# A minibinder against bacterial cephalosporin hydroxylase

The starting design is a helical minibinder of 64 residues that sits mostly against loops of its target, a bacterial cephalosporin hydroxylase.

Target sequence: MLQREQKDIVNDFHNLYYDGPKSEGHISERTYWMNVQCLKCPLDMWIYQEIVAETQPDLIVETGKHMGGSALFMAHMLNISGHGEIITIYILDYPGRPQHSRINYVQGSSADPALVNSLLNVRLPKKCMVILDSDHSKQHIVAEMALLAPYVSVGSYLIVEDTNTNGHPAYPSFGESGFEAVEEFLSKNQNFSVDTSKEKFLMTFNPSGYLKRMY

Starting binder: MTDFEELVLAVRRKYPEKAHLNDLELAQQYLMRYGFRVPPGGAEAYVKRIPKSVIRQLIDLARQ

Predicted structure:
Amino acid sequence: MLQREQKDIVNDFHNLYYDGPKSEGHISERTYWMNVQCLKCPLDMWIYQEIVAETQPDLIVETGKHMGGSALFMAHMLNISGHGEIITIYILDYPGRPQHSRINYVQGSSADPALVNSLLNVRLPKKCMVILDSDHSKQHIVAEMALLAPYVSVGSYLIVEDTNTNGHPAYPSFGESGFEAVEEFLSKNQNFSVDTSKEKFLMTFNPSGYLKRMY
Amino acid sequence: MTDFEELVLAVRRKYPEKAHLNDLELAQQYLMRYGFRVPPGGAEAYVKRIPKSVIRQLIDLARQ
């Protein structure tokens, strides 16, 4: 799909913005939502707001590392919608995360069936979208996808963050990660498909990572 | 030991198959799994920037 010049630009973006200068840390770490660090690509955050507007979720489940900027962003988008809540599930307990009435911070493993089921079973049948951003090993992401995909509403999204790692095109020596987990998931789950319209800005941390539930 | 040294020790015990990596590479790969954007060669300095309570939790996770 991309022309050769567009591919070169996308590769250079990742080399500069995601992989970063060797001596100074990553430009992507200097991304803030309302003064709270948010490690998502700003162009992906715009896509997230379009998804929230399009799908009107009652529940957003986010797994992952949290300074709280991503959760705060989603909470602000849900304020505009006038409904919905966020559950975050992360193994690490970060100090100083922002408080908001729509955000429920839960410490624990996003691959623990007992925890996940206890949080989510009482909330069905809500319009639910899921964002995976916790442990970037393929094994953990596959486990998260198997456990959480059933909760994603038809017409809504399962989003796998940082699928650009392991040579897509960032950090080519990272080892198998989210891109490879998505490939495995889709080979076994025909009811999800990559929604390439969510990659329209070309510069994304989530190549092939915006999965729409079709049925 | 420093937090970096404790982290490396724990990660080496948990992932002996990564013995070909030096200490900085090993710590970088581990931290990047949890979303820390650690530059090559920068893991020791990077660990000092992680809140103390968070780096302790990362060490405890590696010990599991």

The binder's helix 2 meets the target around D135 and Y171. The following loop reaches toward target Y18 and D162, helix 3 faces target E29, and helix 4 lies along target I91 to Y94. All structures and binding outcomes here are computed predictions, and none has been measured experimentally. Each variant is made from and compared with the baseline, the best design so far.

## Y34F

Binder Y34, in helix 2, rests against target D135 and hydrogen-bonds through its backbone to target Y90. Phenylalanine here is predicted to be neutral, so the baseline stands. F34 keeps those contacts and adds target H66 and L92, suggesting that the hydroxyl is dispensable.

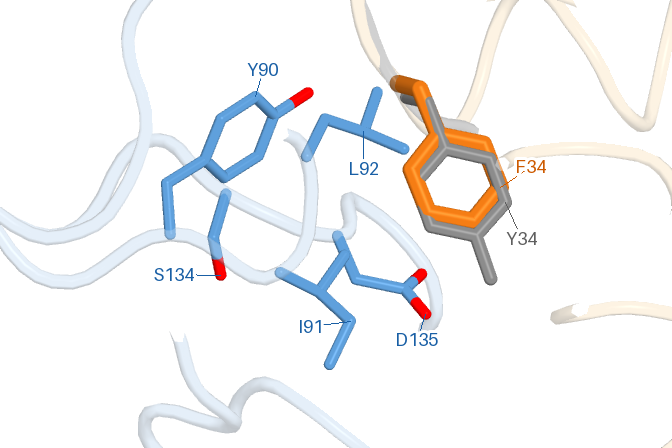
Y34F beside target Y90, L92 and D135, with the old side chain in gray, the new one in orange and target residues in blue. Throughout, dashed lines are the polar contacts of just the one model drawn; the text counts only contacts that most of the models share.

## R33Q

Binder R33, also in helix 2, forms a salt bridge with target D135, touches S137 and shares a backbone hydrogen bond with H136. The glutamine variant ranks about the same and is not kept. Q33 preserves the backbone bond and hydrogen-bonds to target D135, which may compensate for the lost charge pair.

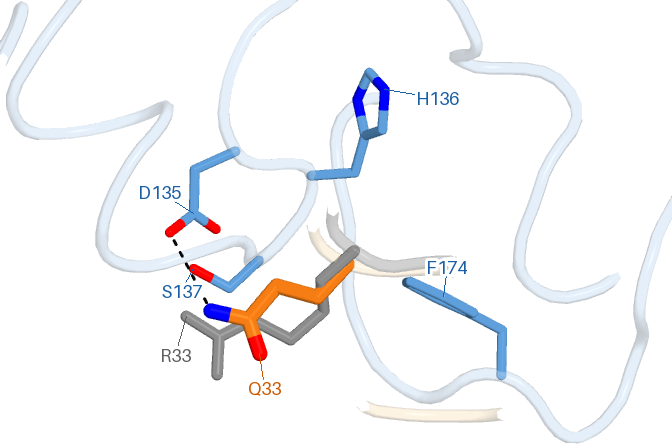
R33Q with target D135, H136 and S137.

## R33K

Lysine offers target D135 a different cation in place of binder R33. The ranking hardly moves, and arginine stays. K33 retains both the salt bridge and the backbone bond to target H136, probably making the two nearly interchangeable.

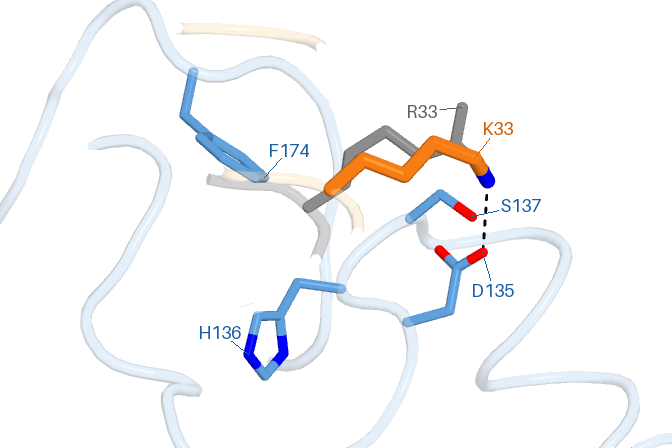
R33K near target D135, H136 and F174.

## R37E

Binder loop residue R37 pairs with target D162, hydrogen-bonds to H26, S28 and the L39 backbone, and lies against Y18 and E29. With glutamate, the design is predicted to bind worse and is set aside. E37 holds only target H26 and S28, and binder R33 loses its backbone bond. Placing an acid near target D162 likely turns attraction into repulsion.

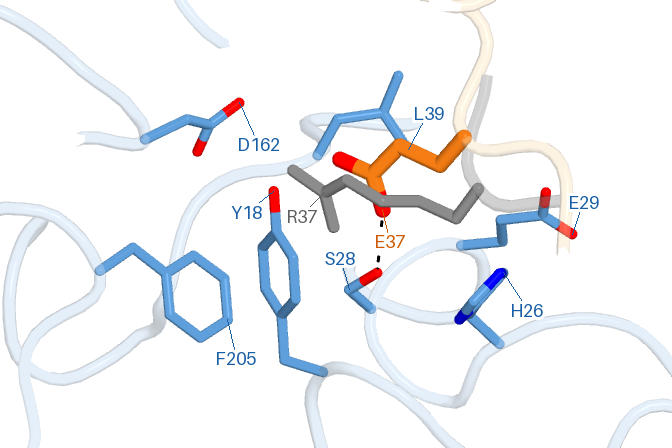
R37E among target Y18, H26, S28 and D162.

## L61D

In helix 4, binder L61 makes a hydrophobic contact with target I91. Aspartate is predicted to be strongly deleterious, so leucine remains. D61 only grazes target I91. A short, charged side chain probably covers this nonpolar spot poorly, and it may also destabilize the helix.

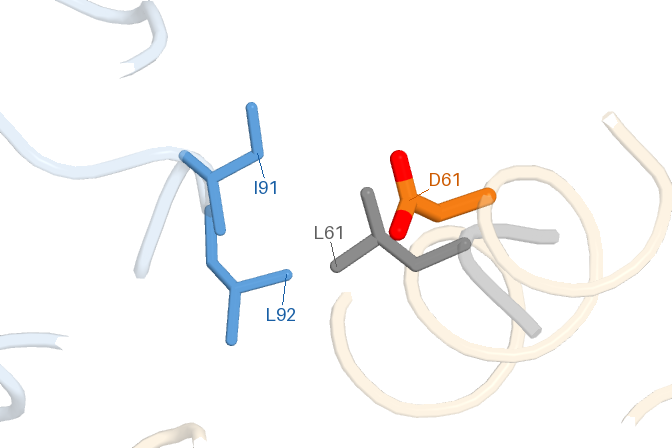
L61D opposite target I91 and L92.

## Q29W

Binder Q29, in helix 2, makes only marginal contact with target S173. The tryptophan variant ranks higher and becomes the baseline. W29 lies against target F174 and hydrogen-bonds to that residue's backbone, while its own backbone bonds to target Y171. Binder R33 also gains contact with target F174. The large ring plausibly covers aromatic surface that glutamine leaves unused.

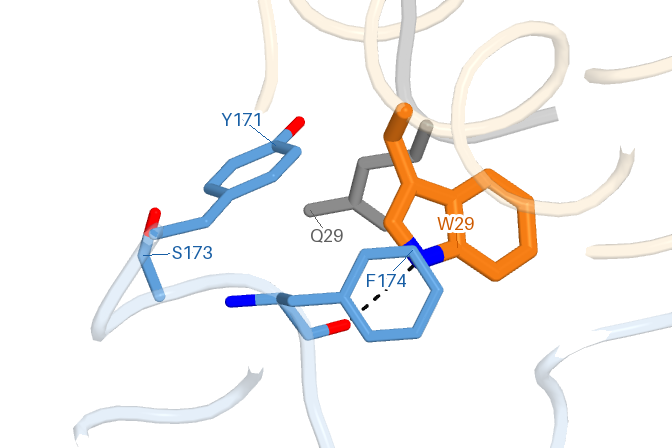
Q29W beside target Y171, S173 and F174.

## P40R

Binder loop residue P40 sits against target P21. Arginine has no appreciable predicted effect, and the baseline keeps proline. R40 merely skims target G20, P21 and K22, apparently without finding a partner for its charge.

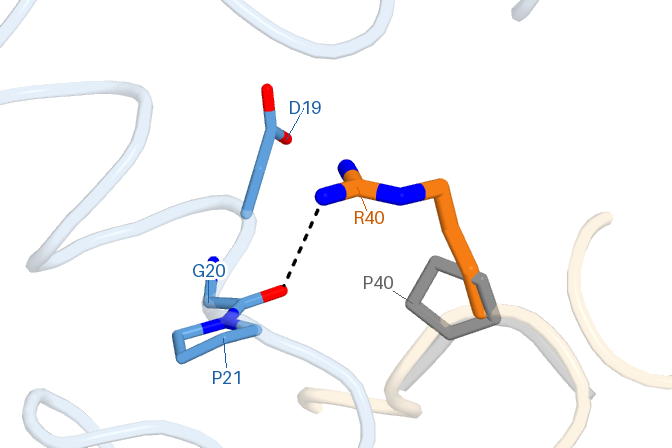
P40R with target D19, G20 and P21.

## Q28R and P40R

This variant puts arginine at both binder Q28, which touches target Y171 from helix 2, and P40, which touches target P21. The predicted effect is positive, and both substitutions are carried forward. Each arginine forms a salt bridge with target D19. R28 still meets target Y171, while R40 bonds to the target D19 backbone and lies along G20 and P21.

Charge pairing is the likely benefit. Since P40R alone is neutral, Q28R appears necessary, but whether it would suffice alone is untested.

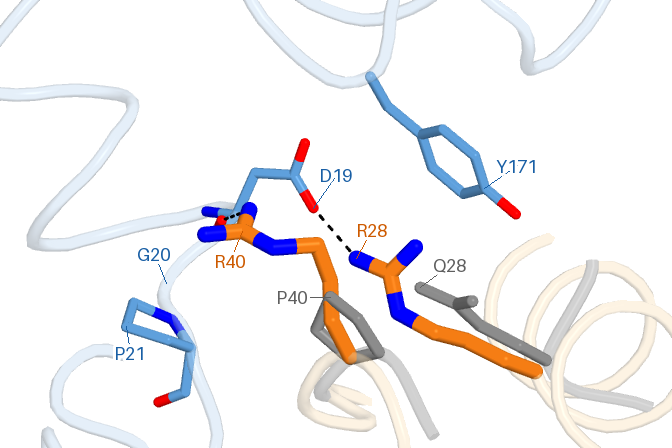
Q28R and P40R around target D19, G20, P21 and Y171.

## H20E

Binder H20 lies in a loop with no persistent target contact. Glutamate ranks level with the baseline and is not adopted. E20 makes no lasting contact either, so the position is probably too remote to matter.

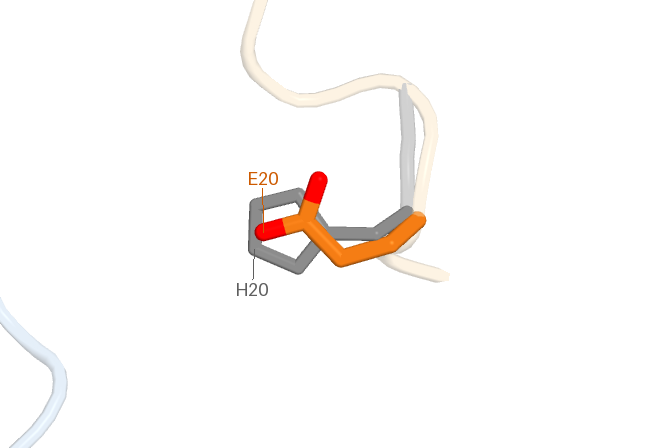
H20E, with no target residue close enough to be drawn.

## R49Q

Binder R49, in helix 3, forms a salt bridge with target E29. Replacing it with glutamine is predicted to be neutral, leaving the baseline unchanged. Q49 scarcely reaches target E29, which suggests that the bridge contributes little.

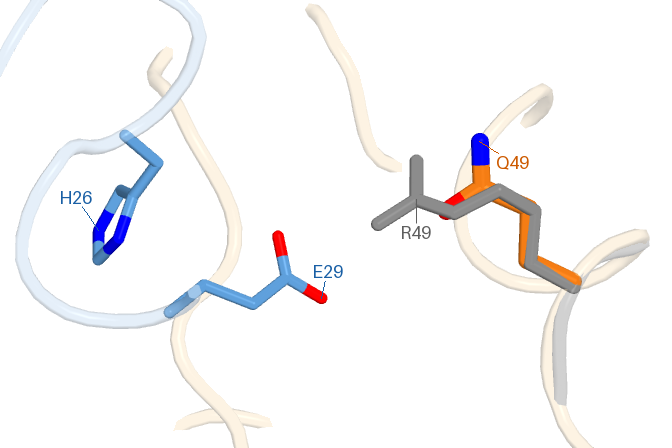
R49Q near target H26 and E29.

## Y46H

Binder Y46, also in helix 3, leans on target E29 and hydrogen-bonds to it. The histidine variant is predicted to bind about as well, and tyrosine stays. H46 keeps only the hydrogen bond, so the larger ring's extra contact seems unimportant.

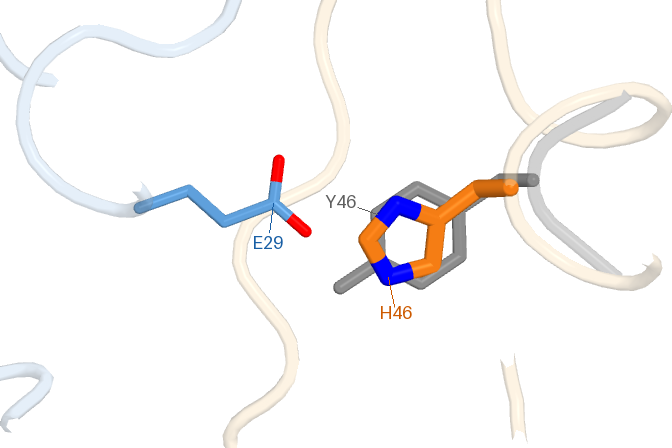
Y46H facing target E29.

## Y34T and F36I

Binder Y34 contacts target D135 and bonds through its backbone to H66 and Y90, while binder F36 lies against target H66, L92 and Y94. Substituting threonine and isoleucine leaves the ranking about level, and neither is kept. T34 only brushes target L92 and S134, I36 retains just target Y94, and binder Y46 loses target E29. Although binder R37 gains target H26, the contacts do not explain why so much loss is tolerated.

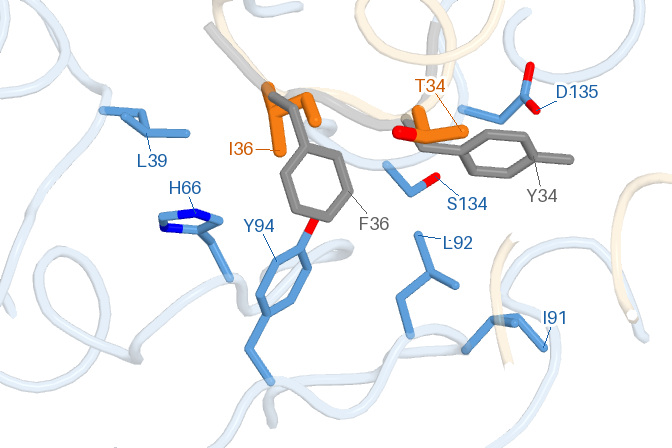
Y34T and F36I among target H66, L92, Y94, S134 and D135.

## R37H

In this baseline, binder R37 pairs with target D162, bonds to the L39 backbone and touches Y18, S28, E29 and L39. Histidine makes little predicted difference and is not adopted. H37 lacks the salt bridge, but fits against target Y18, L39 and F205 and hydrogen-bonds to S28. These contacts may offset the missing charge pair.

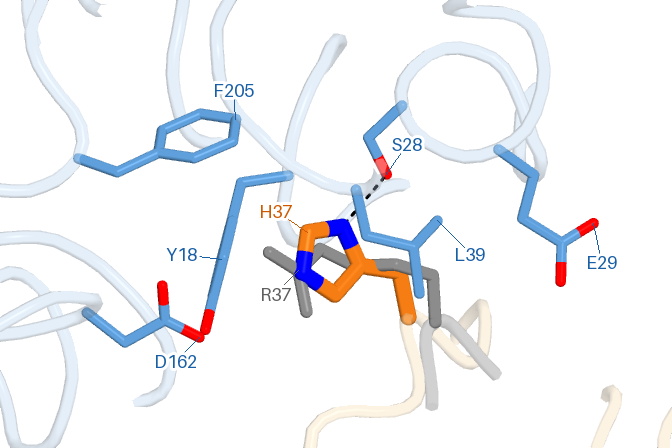
R37H among target Y18, S28, L39, D162 and F205.

## E25V and R33H

In helix 2, binder E25 hardly reaches target Y171, whereas R33 engages target D135, H136, S137 and F174. With valine and histidine, the design ranks lower and is dropped. V25 remains peripheral. H33 trades the salt bridge for a hydrogen bond and loses target F174, and binder Y34 loses target D135.

These losses may matter, but glutamine gives up the same bridge without penalty in the starting design. Neither substitution can be blamed individually.

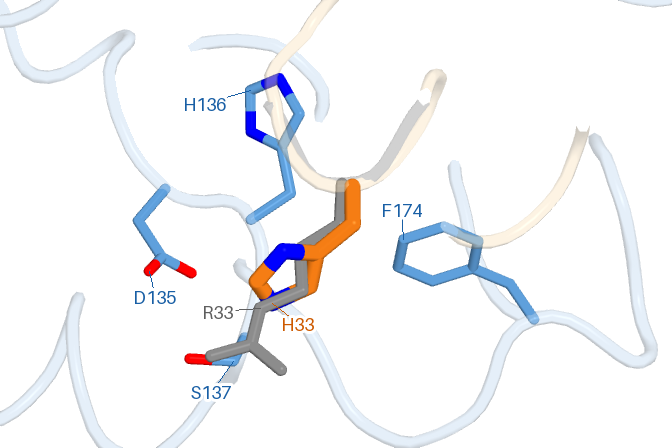
R33H with target D135, H136, S137 and F174.

## R37K

Lysine replaces binder R37, which bridges to target D162 while contacting Y18, S28, E29 and L39. The substitution is predicted to be beneficial and joins the baseline. K37 keeps the salt bridge and nestles against target Y18, I27, L39 and F205. Elsewhere, binder R40 loses its salt bridge to target D19 while staying in contact, and binder Y46 releases target E29.

Lysine may suit this site because it combines arginine's charge pairing with the kind of hydrophobic contact that histidine makes. Glutamate offers neither advantage.

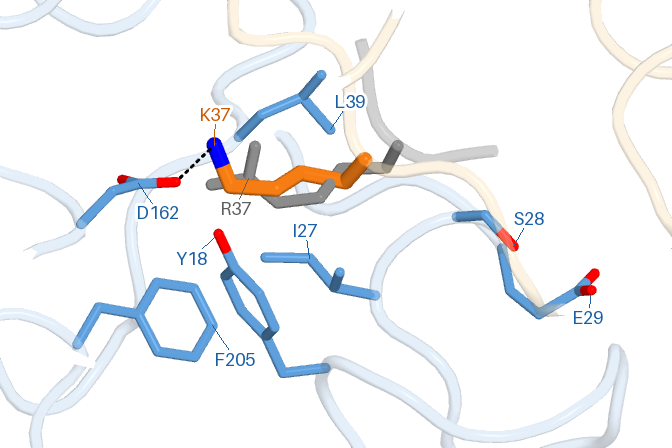
R37K among target Y18, I27, L39, D162 and F205.

## Y34F and R40F

Binder Y34 touches target D135 and bonds to Y90, while binder R40 lies along target D19 to P21 and bonds to their backbone. Phenylalanine at both positions has a negative predicted effect, so the baseline holds. F34 loses target D135 but adds a backbone bond to H66, and F40 makes only backbone bonds, with target D19 and G20. Binder K37 also loses target I27.

Because Y34F alone is neutral in the starting design, R40F is the likelier cause, although it is never tested alone.

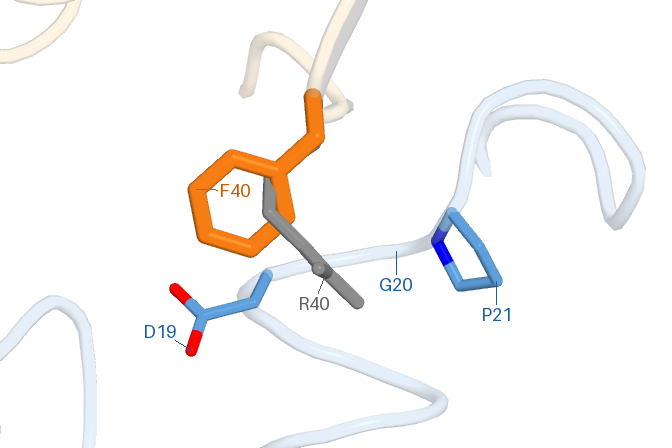
R40F beside target D19, G20 and P21.

## R49H

Binder R49 now hydrogen-bonds to the backbone of target S28. The histidine variant ranks alongside the baseline and is not kept. H49 has no stable target contact, again suggesting that this position contributes little.

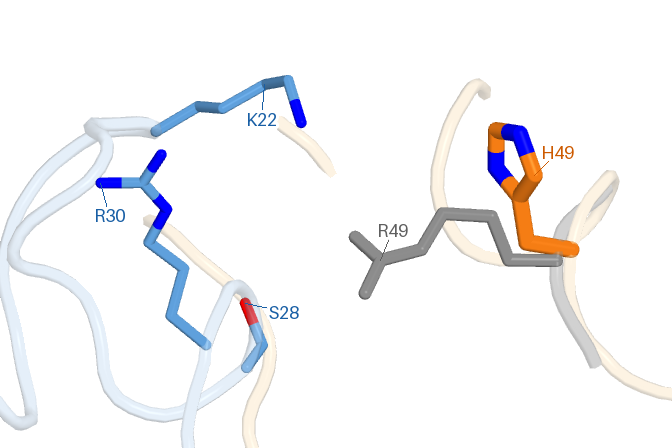
R49H near target K22, S28 and R30.

## The design with Q28R, Q29W, R37K and P40R

The best design carries these four substitutions and is predicted to bind far better than the start, with a confidently modelled interface.

Final binder: MTDFEELVLAVRRKYPEKAHLNDLELARWYLMRYGFKVPRGGAEAYVKRIPKSVIRQLIDLARQ

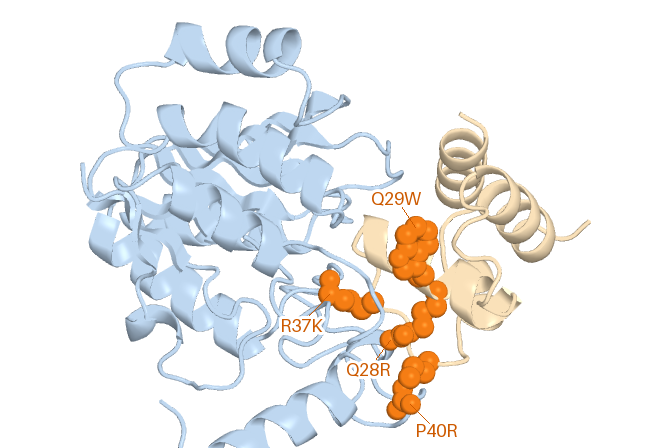
The final complex, with the target in pale blue, the binder in pale orange and the side chains changed by Q28R, Q29W, R37K and P40R as orange spheres.

## What the predictions favor

In binder helix 2, the predictions favor tryptophan at 29 against target F174, and arginine at 28 beside target D19, tested only together with arginine at loop position 40. Binder position 37 does best with lysine, which reaches target D162 past hydrophobic side chains. Position 61 favors keeping nonpolar leucine against target I91. Position 33 accepts arginine, lysine or glutamine as a partner for target D135, at least in the starting design. Binder positions 20, 46 and 49 tolerate the substitutions tried, as do 34 and 36 when made smaller together.

The predictions argue against an acid at binder position 37 and especially at 61, and against the combinations E25V with R33H and Y34F with R40F.